Client: The target is a nucleotidyltransferase family protein from Devosia, possibly a single domain of it. The site is a mostly helical surface with adjoining loops.

Target sequence: MVEPDQGAVVVLAAGLSRRFGADDKLLADLDGQPLVQHCAETLSRLDFAHHIAVCQDNSPLTTLFADRGFSVLINPDSAQGQASSLALGVAEAAKRDANFVLICLADMPFITAEHLLHLVDVLDHTPNGVAASAAHPDAPPTPPAIFAAQHFPELMALTGDQGARHLLRQAQIVISGEGELADFDTPADFG

Starting minibinder: MREEMREVFREISDEEFQELVLEMNRVNEEGPPLPEPEGPEGRDRFIREQAKLYREHLEKLRQ

Structure prediction before any mutation:
């Protein structure tokens, strides 16, 4: 049986936004607190063996995550896309002998602990060792996504806009509740 | 992550490790797309090739 304390969660909190600076988006107010604080608090309450956050260089987010028990990795190459941030986070999970990595995006504030625990639960019954989220059966798979350790080297080798598409095509899908997968990409998304 | 990659990771400092991972990402960005491994045998071969590249680049970083 796969349990949260056998693996790591990696939050990708570095990157570029076409409509925001990356940290400006994640610090924008949502329901009375910074957008990023929503996922950080949800994840901090789950009993993973390791909580890892990947932030950009000189990021004010480092203190927010560290205060909530995350190990914070700084990616000075974050401007080039999310692949290097993913590689850093997965490599750290691998160095710590995590049995899986749960990949979460910092700009998805409404993900629930129940959904994340379903992803962990499903991994035990997923022969390919990959499970991912979808808002409905016809939607493409998306983070949060969980990968068994056999996939760590391939995840660490992804580049640019290549993404984890190959692995996600093989994923067992866990359907989220309504609105859980909403991401916040423009100022209008904040209301 | 089998034994080959674990051996590389055991022998380096945290600073060397993060530098190595980022250097490998930059190297992979400059090269042709890596093949997608197929099945357990393809994945084992991929892992061995990646471990070899990591070890080679670690040696370069220490020179």
């Amino acid at each position: 049986m796969v349990e949260p304390d056998q693996g790591a969660v990696v939050v990708l909190a570095a990157g570029l936004s076409r409509r925001f600076g990356a940290d400006d988006k994640l610090l924008a107010d949502l329901d009375g607190q910074p957008l990023v604080q929503h996922c950080a608090e949800t994840l901090s309450r789950l009993d993973f063996a390791h909580h890892i956050a990947v932030c950009q260089d000189n990021s004010p987010l480092t203190t927010l995550f560290a205060d909530r028990g995350f190990s914070v990795l700084i990616n000075p190459d974050s401007a080039q896309g999310q692949a290097s941030s993913l590689a850093l986070g997965v490599a750290e999970a691998a160095k710590r002998d995590a049995n899986f990595v749960l990949i979460c995006l910092a700009d998805m504030p409404f993900i629930t602990a129940e959904h994340l625990l379903h992803l962990v639960d499903v991994l035990d019954h997923t022969p390919n060792g990959v499970a991912a989220s979808a808002a409905h059966p016809d939607a493409p798979p998306t983070p949060p996504a969980i990968f068994a350790a056999q996939h760590f080297p391939e995840l660490m080798a992804l580049t640019g806009d290549q993404g984890a598409r190959h692995l996600l095509r093989q994923a067992q899908i866990v359907i989220s509740g309504e609105g859980e997968l909403a991401d916040f990409d423009t100022p209008a998304d904040f209301g | 992550m089998r034994e080959e990659m674990r051996e590389v990771f055991r022998e380096i400092s945290d600073e060397e490790f993060q530098e190595l991972v980022l250097e490998m990402n930059r190297v992979n960005e400059e090269g042709p797309p890596l093949p997608e491994p197929e099945g357990p045998e393809g994945r084992d071969r991929f892992i061995r090739e990646q471990a070899k590249l990591y070890r080679e680049h670690l040696e370069k970083l220490r020179q």

Consultant: All structures and binding effects here are computed estimates, with no experiment behind them. Residues I cite beyond position 63 are the target's; the rest are the binder's. The binder's second helix lies across Ala87, Leu88 and Ala91, and its third against Pro153 and Ala157.

Client: What does p.Ile12Ala + p.Ser13Glu + p.Asn28Gln + p.His57Leu do?

Consultant: The predicted effect is positive, making this the baseline. Loop residue Ala12 and nearby Phe9 gain backbone hydrogen bonds to Lys95, and the longer Gln28 reaches Ala157. Glu13 and Leu57 make no lasting contact. The gains may outweigh losses such as Asp14's salt bridge to Lys95, but no single change can be credited.

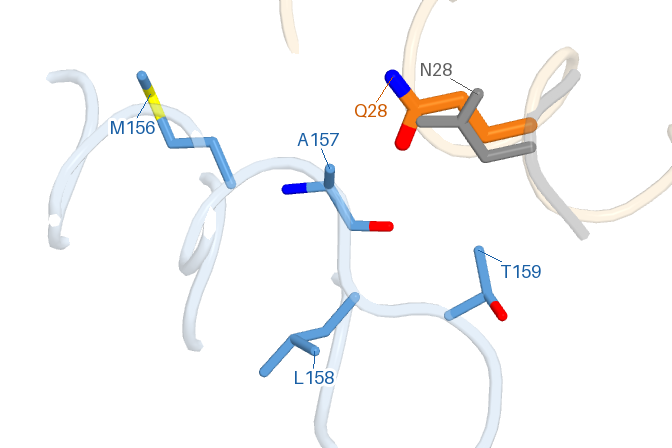
Position 28 in p.Asn28Gln near target Ala157 and Thr159, with the old side chain gray, the new orange and the target blue. Dashes in these pictures mark polar contacts in a single prediction; the text follows the consensus of the predictions, so the two can differ.

Client: And p.Phe9Met + p.Phe17Ser + p.Glu29Asp + p.Tyr54Ala?

Consultant: It is predicted to be strongly deleterious, with no reliable placement on the target. Phe9, in the first helix, covered Ala94 and Met156, while Phe17 covered Ala91 and Lys95. Removing both rings plausibly leaves this nonpolar patch poorly filled.

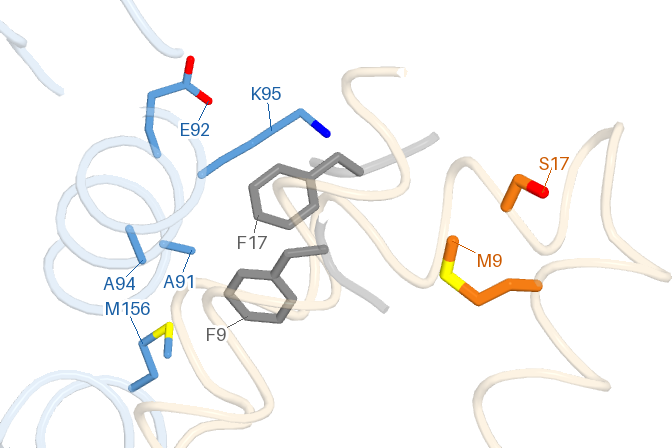
Changes p.Phe9Met + p.Phe17Ser, overlaid on the baseline, near target Ala91, Lys95 and Met156.

Client: What about p.Asp14His + p.Phe17Leu + p.Asn25Phe + p.Arg43Gln?

Consultant: The predicted effect is negative. His14 and Gln43 gain hydrogen bonds to Glu92 and Glu154, and Leu17 keeps Phe17's partners. But Phe25, in the second helix, trades asparagine's hydrogen bond to the Leu158 backbone for packing on Ala83, Ser84 and Ala87. The binder shifts and Val21 leaves Ala91, perhaps to accommodate that ring.

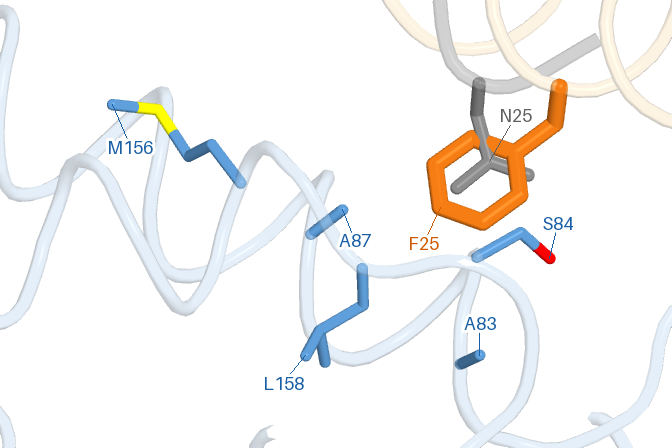
Change p.Asn25Phe beside target Ala83, Ser84, Ala87 and Leu158.

Client: How does p.Glu36Tyr + p.Phe46Ile fare?

Consultant: A large negative effect is predicted. In the loop, Tyr36 still touches His166 but lacks glutamate's hydrogen bond. In the third helix, Ile46 loses Phe46's hold on Pro153, Glu154 and Ala157, probably because it cannot reach as far.

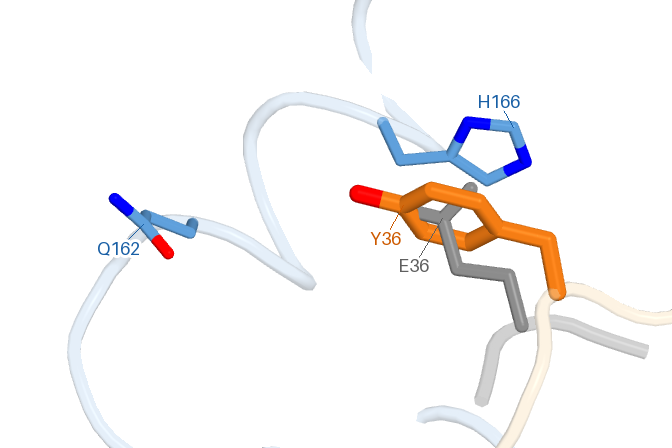
Change p.Glu36Tyr near target Gln162 and His166.

Client: Next is p.Gln18Arg + p.Leu22Tyr + p.Arg26Glu + p.Glu36Leu.

Consultant: This is predicted to be highly deleterious, and the binding position becomes uncertain. Gln18 and Leu22 rested on Leu88, and Arg26, further along the second helix, formed a salt bridge with Asp77. Glutamate there could repel Asp77, though the other changes may contribute.

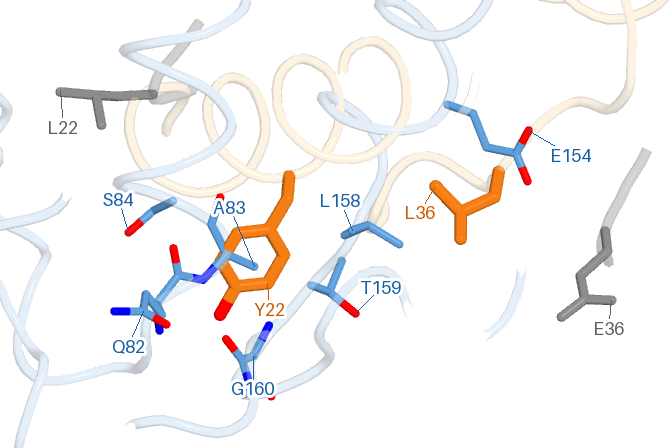
Changes p.Leu22Tyr + p.Glu36Leu, overlaid on the baseline, with target Ser84, Glu154 and Thr159.

Client: And p.Arg6Met + p.Arg26His?

Consultant: The predicted effect is strongly negative, with no dependable pose. Arg6, in the first helix, paired with Asp97, as Arg26 did with Asp77. Methionine is uncharged and histidine mostly so, suggesting that one or both salt bridges matter.

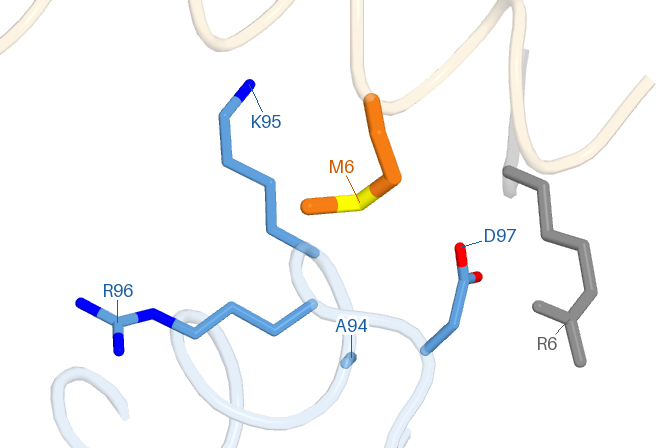
Change p.Arg6Met, overlaid on the baseline, near target Lys95 and Asp97.

Client: What does the step p.Glu30Lys + p.Arg43Tyr give?

Consultant: It is predicted to be beneficial and becomes the baseline. Arg43, in the third helix, only grazed Gln150, His151 and Glu154, whereas Tyr43 hydrogen-bonds to the Gln150 backbone. Position 30 has no stable contact either way, although its charge reversal could contribute.

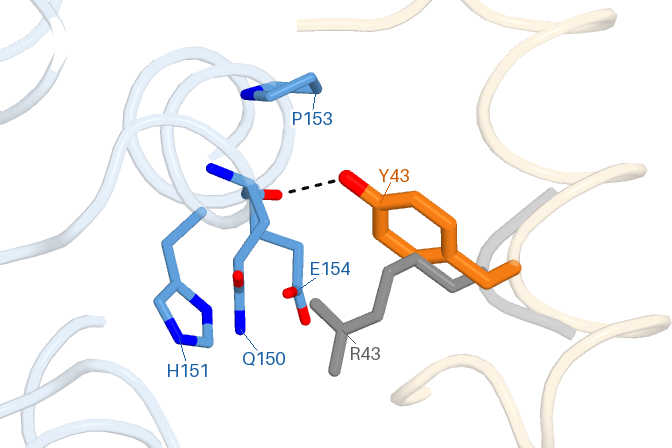
Change p.Arg43Tyr beside target Gln150, His151 and Glu154.

Client: How about p.Phe17Lys + p.Leu22Phe + p.Gln28Arg + p.Leu34Phe?

Consultant: The prediction is sharply negative, and no convincing complex forms. Lys17 replaces the ring against Lys95 with a like charge. Phe22 and Arg28 add bulk where leucine met Pro76 and Leu88 and glutamine met Ala157. Repulsion or crowding could be responsible.

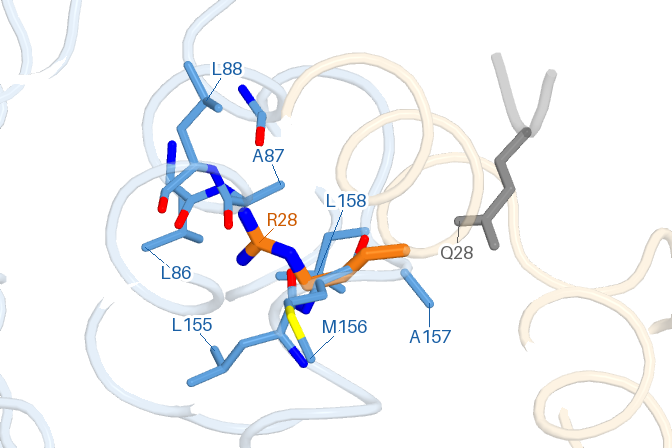
Change p.Gln28Arg, overlaid on the baseline, near target Met156, Ala157 and Leu158.

Client: And p.Glu29Tyr + p.Ile47Ala?

Consultant: The predicted effect is positive, so both changes join the baseline. Late in the second helix, Tyr29 gives up glutamate's hydrogen bond to the Gly160 backbone but spreads over Gln80, Thr159 and Gly160. Ala47 still touches Pro153, and Tyr43 exchanges its Gln150 hydrogen bond for packing on Gln150 and His151. Broader ring contact may explain the gain.

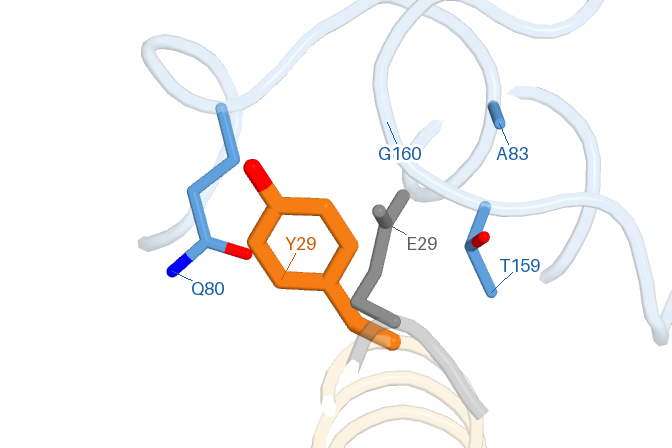
Change p.Glu29Tyr beside target Gln80, Thr159 and Gly160.

Client: What follows from p.Phe17Asn + p.Val21Phe + p.Arg26Gln + p.Glu36Arg?

Consultant: It is predicted to be severely deleterious, leaving the pose unresolved. Val21 sat against Ala87, Leu88 and Ala91, where phenylalanine may not fit. The Phe17 ring and Arg26 charge also disappear, so the cause is unclear.

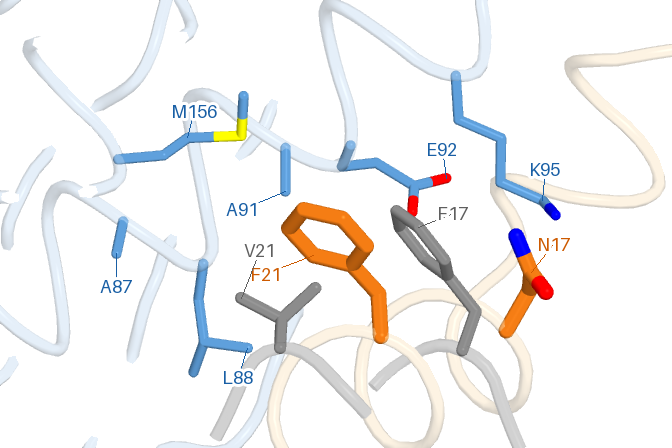
Changes p.Val21Phe + p.Phe17Asn, overlaid on the baseline, near target Ala87, Leu88 and Ala91.

Client: Consider p.Ala12Gly + p.Val21Ala + p.Asn25Thr + p.Glu36Tyr.

Consultant: The predicted effect is markedly negative, without a trustworthy placement. Alanine may underfill Val21's space, threonine may fall short of Asn25's partner Leu158, and glycine could loosen the loop bonded to Lys95.

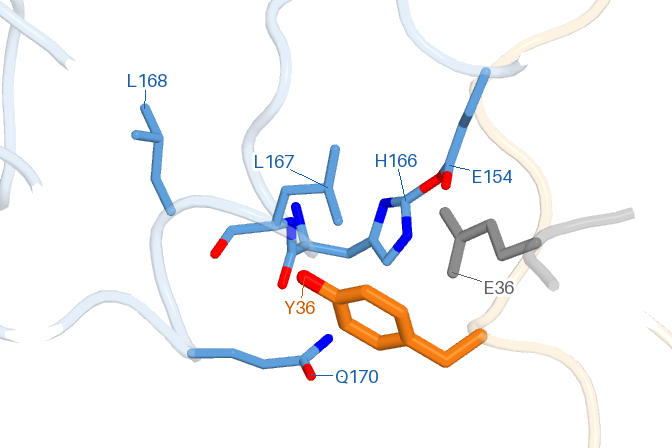
Change p.Glu36Tyr, overlaid on the baseline, near target Glu154 and His166.

Client: And p.Arg6Lys + p.Phe9Tyr + p.Arg26Glu + p.Glu36Ala?

Consultant: This step is predicted to be strongly deleterious; the binder finds no settled position. Lys6 keeps its charge, but Glu26 again opposes Asp77. Tyr9 also brings a hydroxyl to Phe9's largely nonpolar seat on Ala91, Ala94 and Met156, which may be costly.

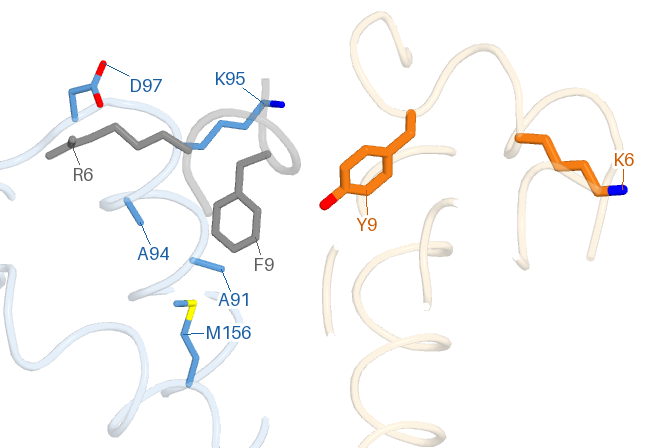
Changes p.Phe9Tyr + p.Arg6Lys, overlaid on the baseline, near target Ala94, Asp97 and Met156.

Client: What of p.Ala12Tyr + p.Phe17Asp + p.Asn25Gln + p.Phe46Asn?

Consultant: The model predicts a large negative effect and cannot place the binder reliably. Small polar groups replace the rings on Ala91 and Pro153, probably sacrificing hydrophobic packing, while the longer Gln25 may misalign the bond to Leu158.

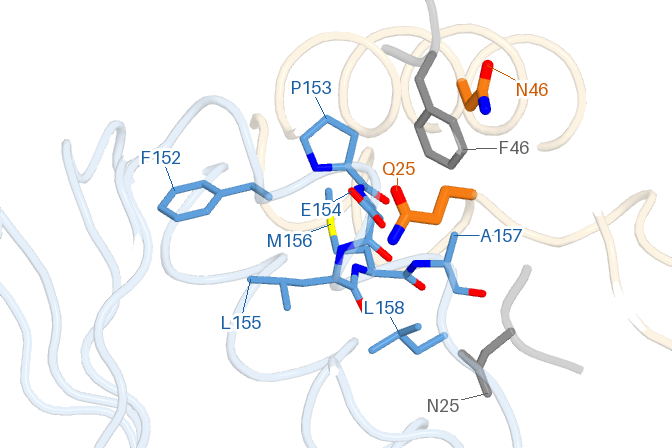
Changes p.Phe46Asn + p.Asn25Gln, overlaid on the baseline, near target Pro153, Ala157 and Leu158.

Client: How does p.Gln18Arg + p.Glu36Arg compare?

Consultant: It is predicted to be deleterious. Arg36 keeps contact with His166, but Arg18 only brushes Leu88, where glutamine packed. Leu22 also loses Leu88 and Tyr29 loses Gln80, suggesting a less snug second helix.

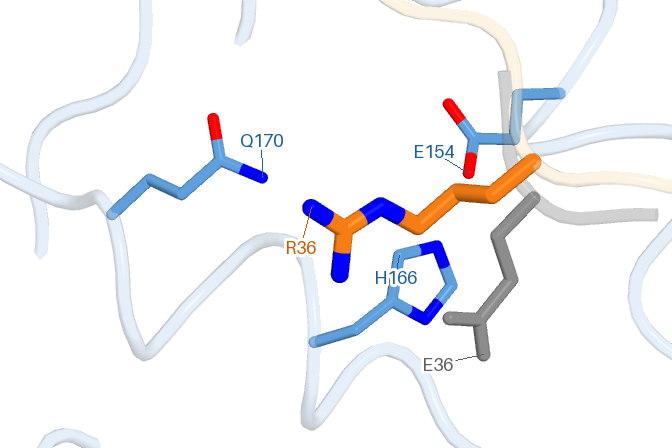
Change p.Glu36Arg near target Glu154, His166 and Gln170.

Client: And p.Leu22Ala + p.Pro37Lys?

Consultant: The predicted effect is heavily negative, with the pose in doubt. Alanine probably cannot span Pro76 and Leu88 as Leu22 did, and replacing Pro37, which rested on Glu154, may relax the binder's loop.

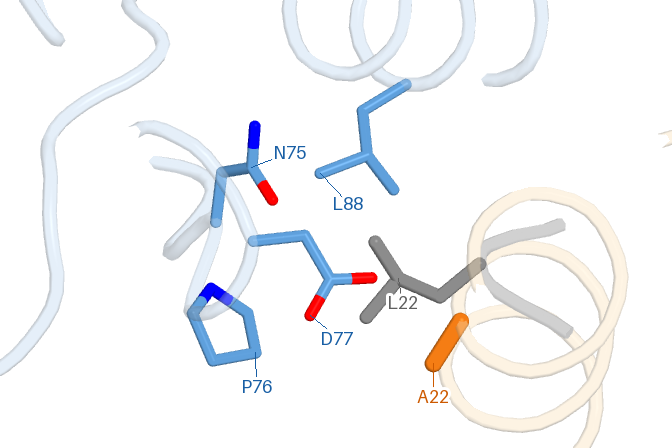
Change p.Leu22Ala, overlaid on the baseline, near target Pro76 and Leu88.

Client: What about p.Asp14Trp + p.Leu22Trp?

Consultant: It is predicted to be very deleterious, again without a credible complex. Asp14 hardly touched Lys95, so crowding by Trp22 at Pro76 and Leu88 is the likelier cause. Both smaller and larger replacements for Leu22 accompany poor predictions, though always alongside other changes.

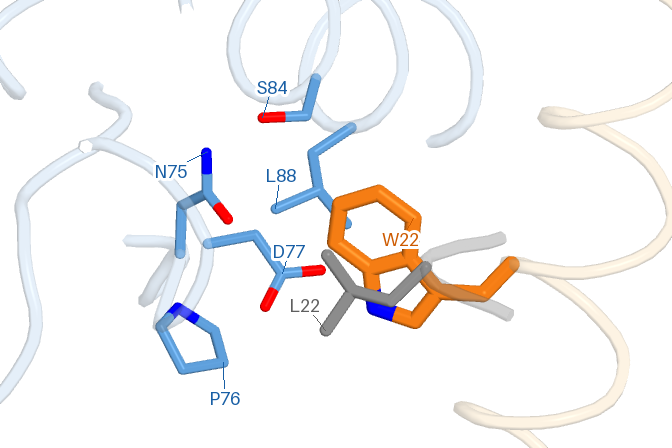
Change p.Leu22Trp, overlaid on the baseline, near target Pro76, Ser84 and Leu88.

Client: Which design comes out best?

Consultant: The one carrying p.Ile12Ala + p.Ser13Glu + p.Asn28Gln + p.Glu29Tyr + p.Glu30Lys + p.Arg43Tyr + p.Ile47Ala + p.His57Leu. It is predicted to be far better than the start, with a confidently modeled interface in which Tyr43 also hydrogen-bonds to Asn128.

Final sequence: MREEMREVFREAEDEEFQELVLEMNRVQYKGPPLPEPEGPEGYDRFAREQAKLYRELLEKLRQ

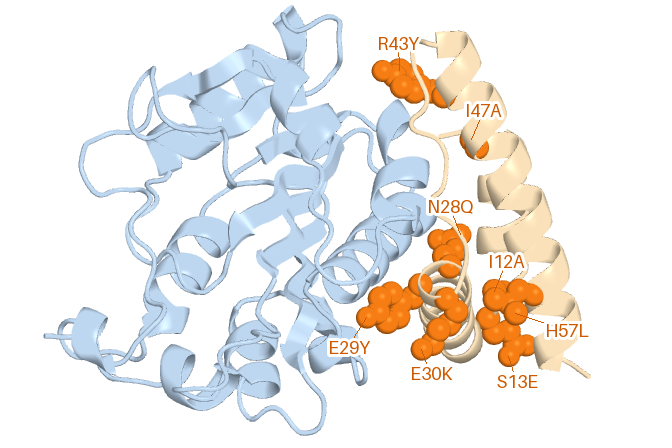
The whole final complex, target pale blue and binder pale orange, with changed side chains as orange spheres.

Client: So what does this target want?

Consultant: The predictions favor phenylalanines at binder positions 9, 17 and 46, covering the surfaces around Ala91, Met156 and Pro153, with medium-sized Val21 and Leu22 against Leu88. They favor Arg6 and Arg26 opposite Asp97 and Asp77, Asn25 bonded to the Leu158 backbone, and tyrosines at 29 and 43 along the edges. They disfavor shrinking the phenylalanines or making them polar, resizing 21 or 22, and removing the positive charge at 26. Because changes come in groups, each preference remains an inference.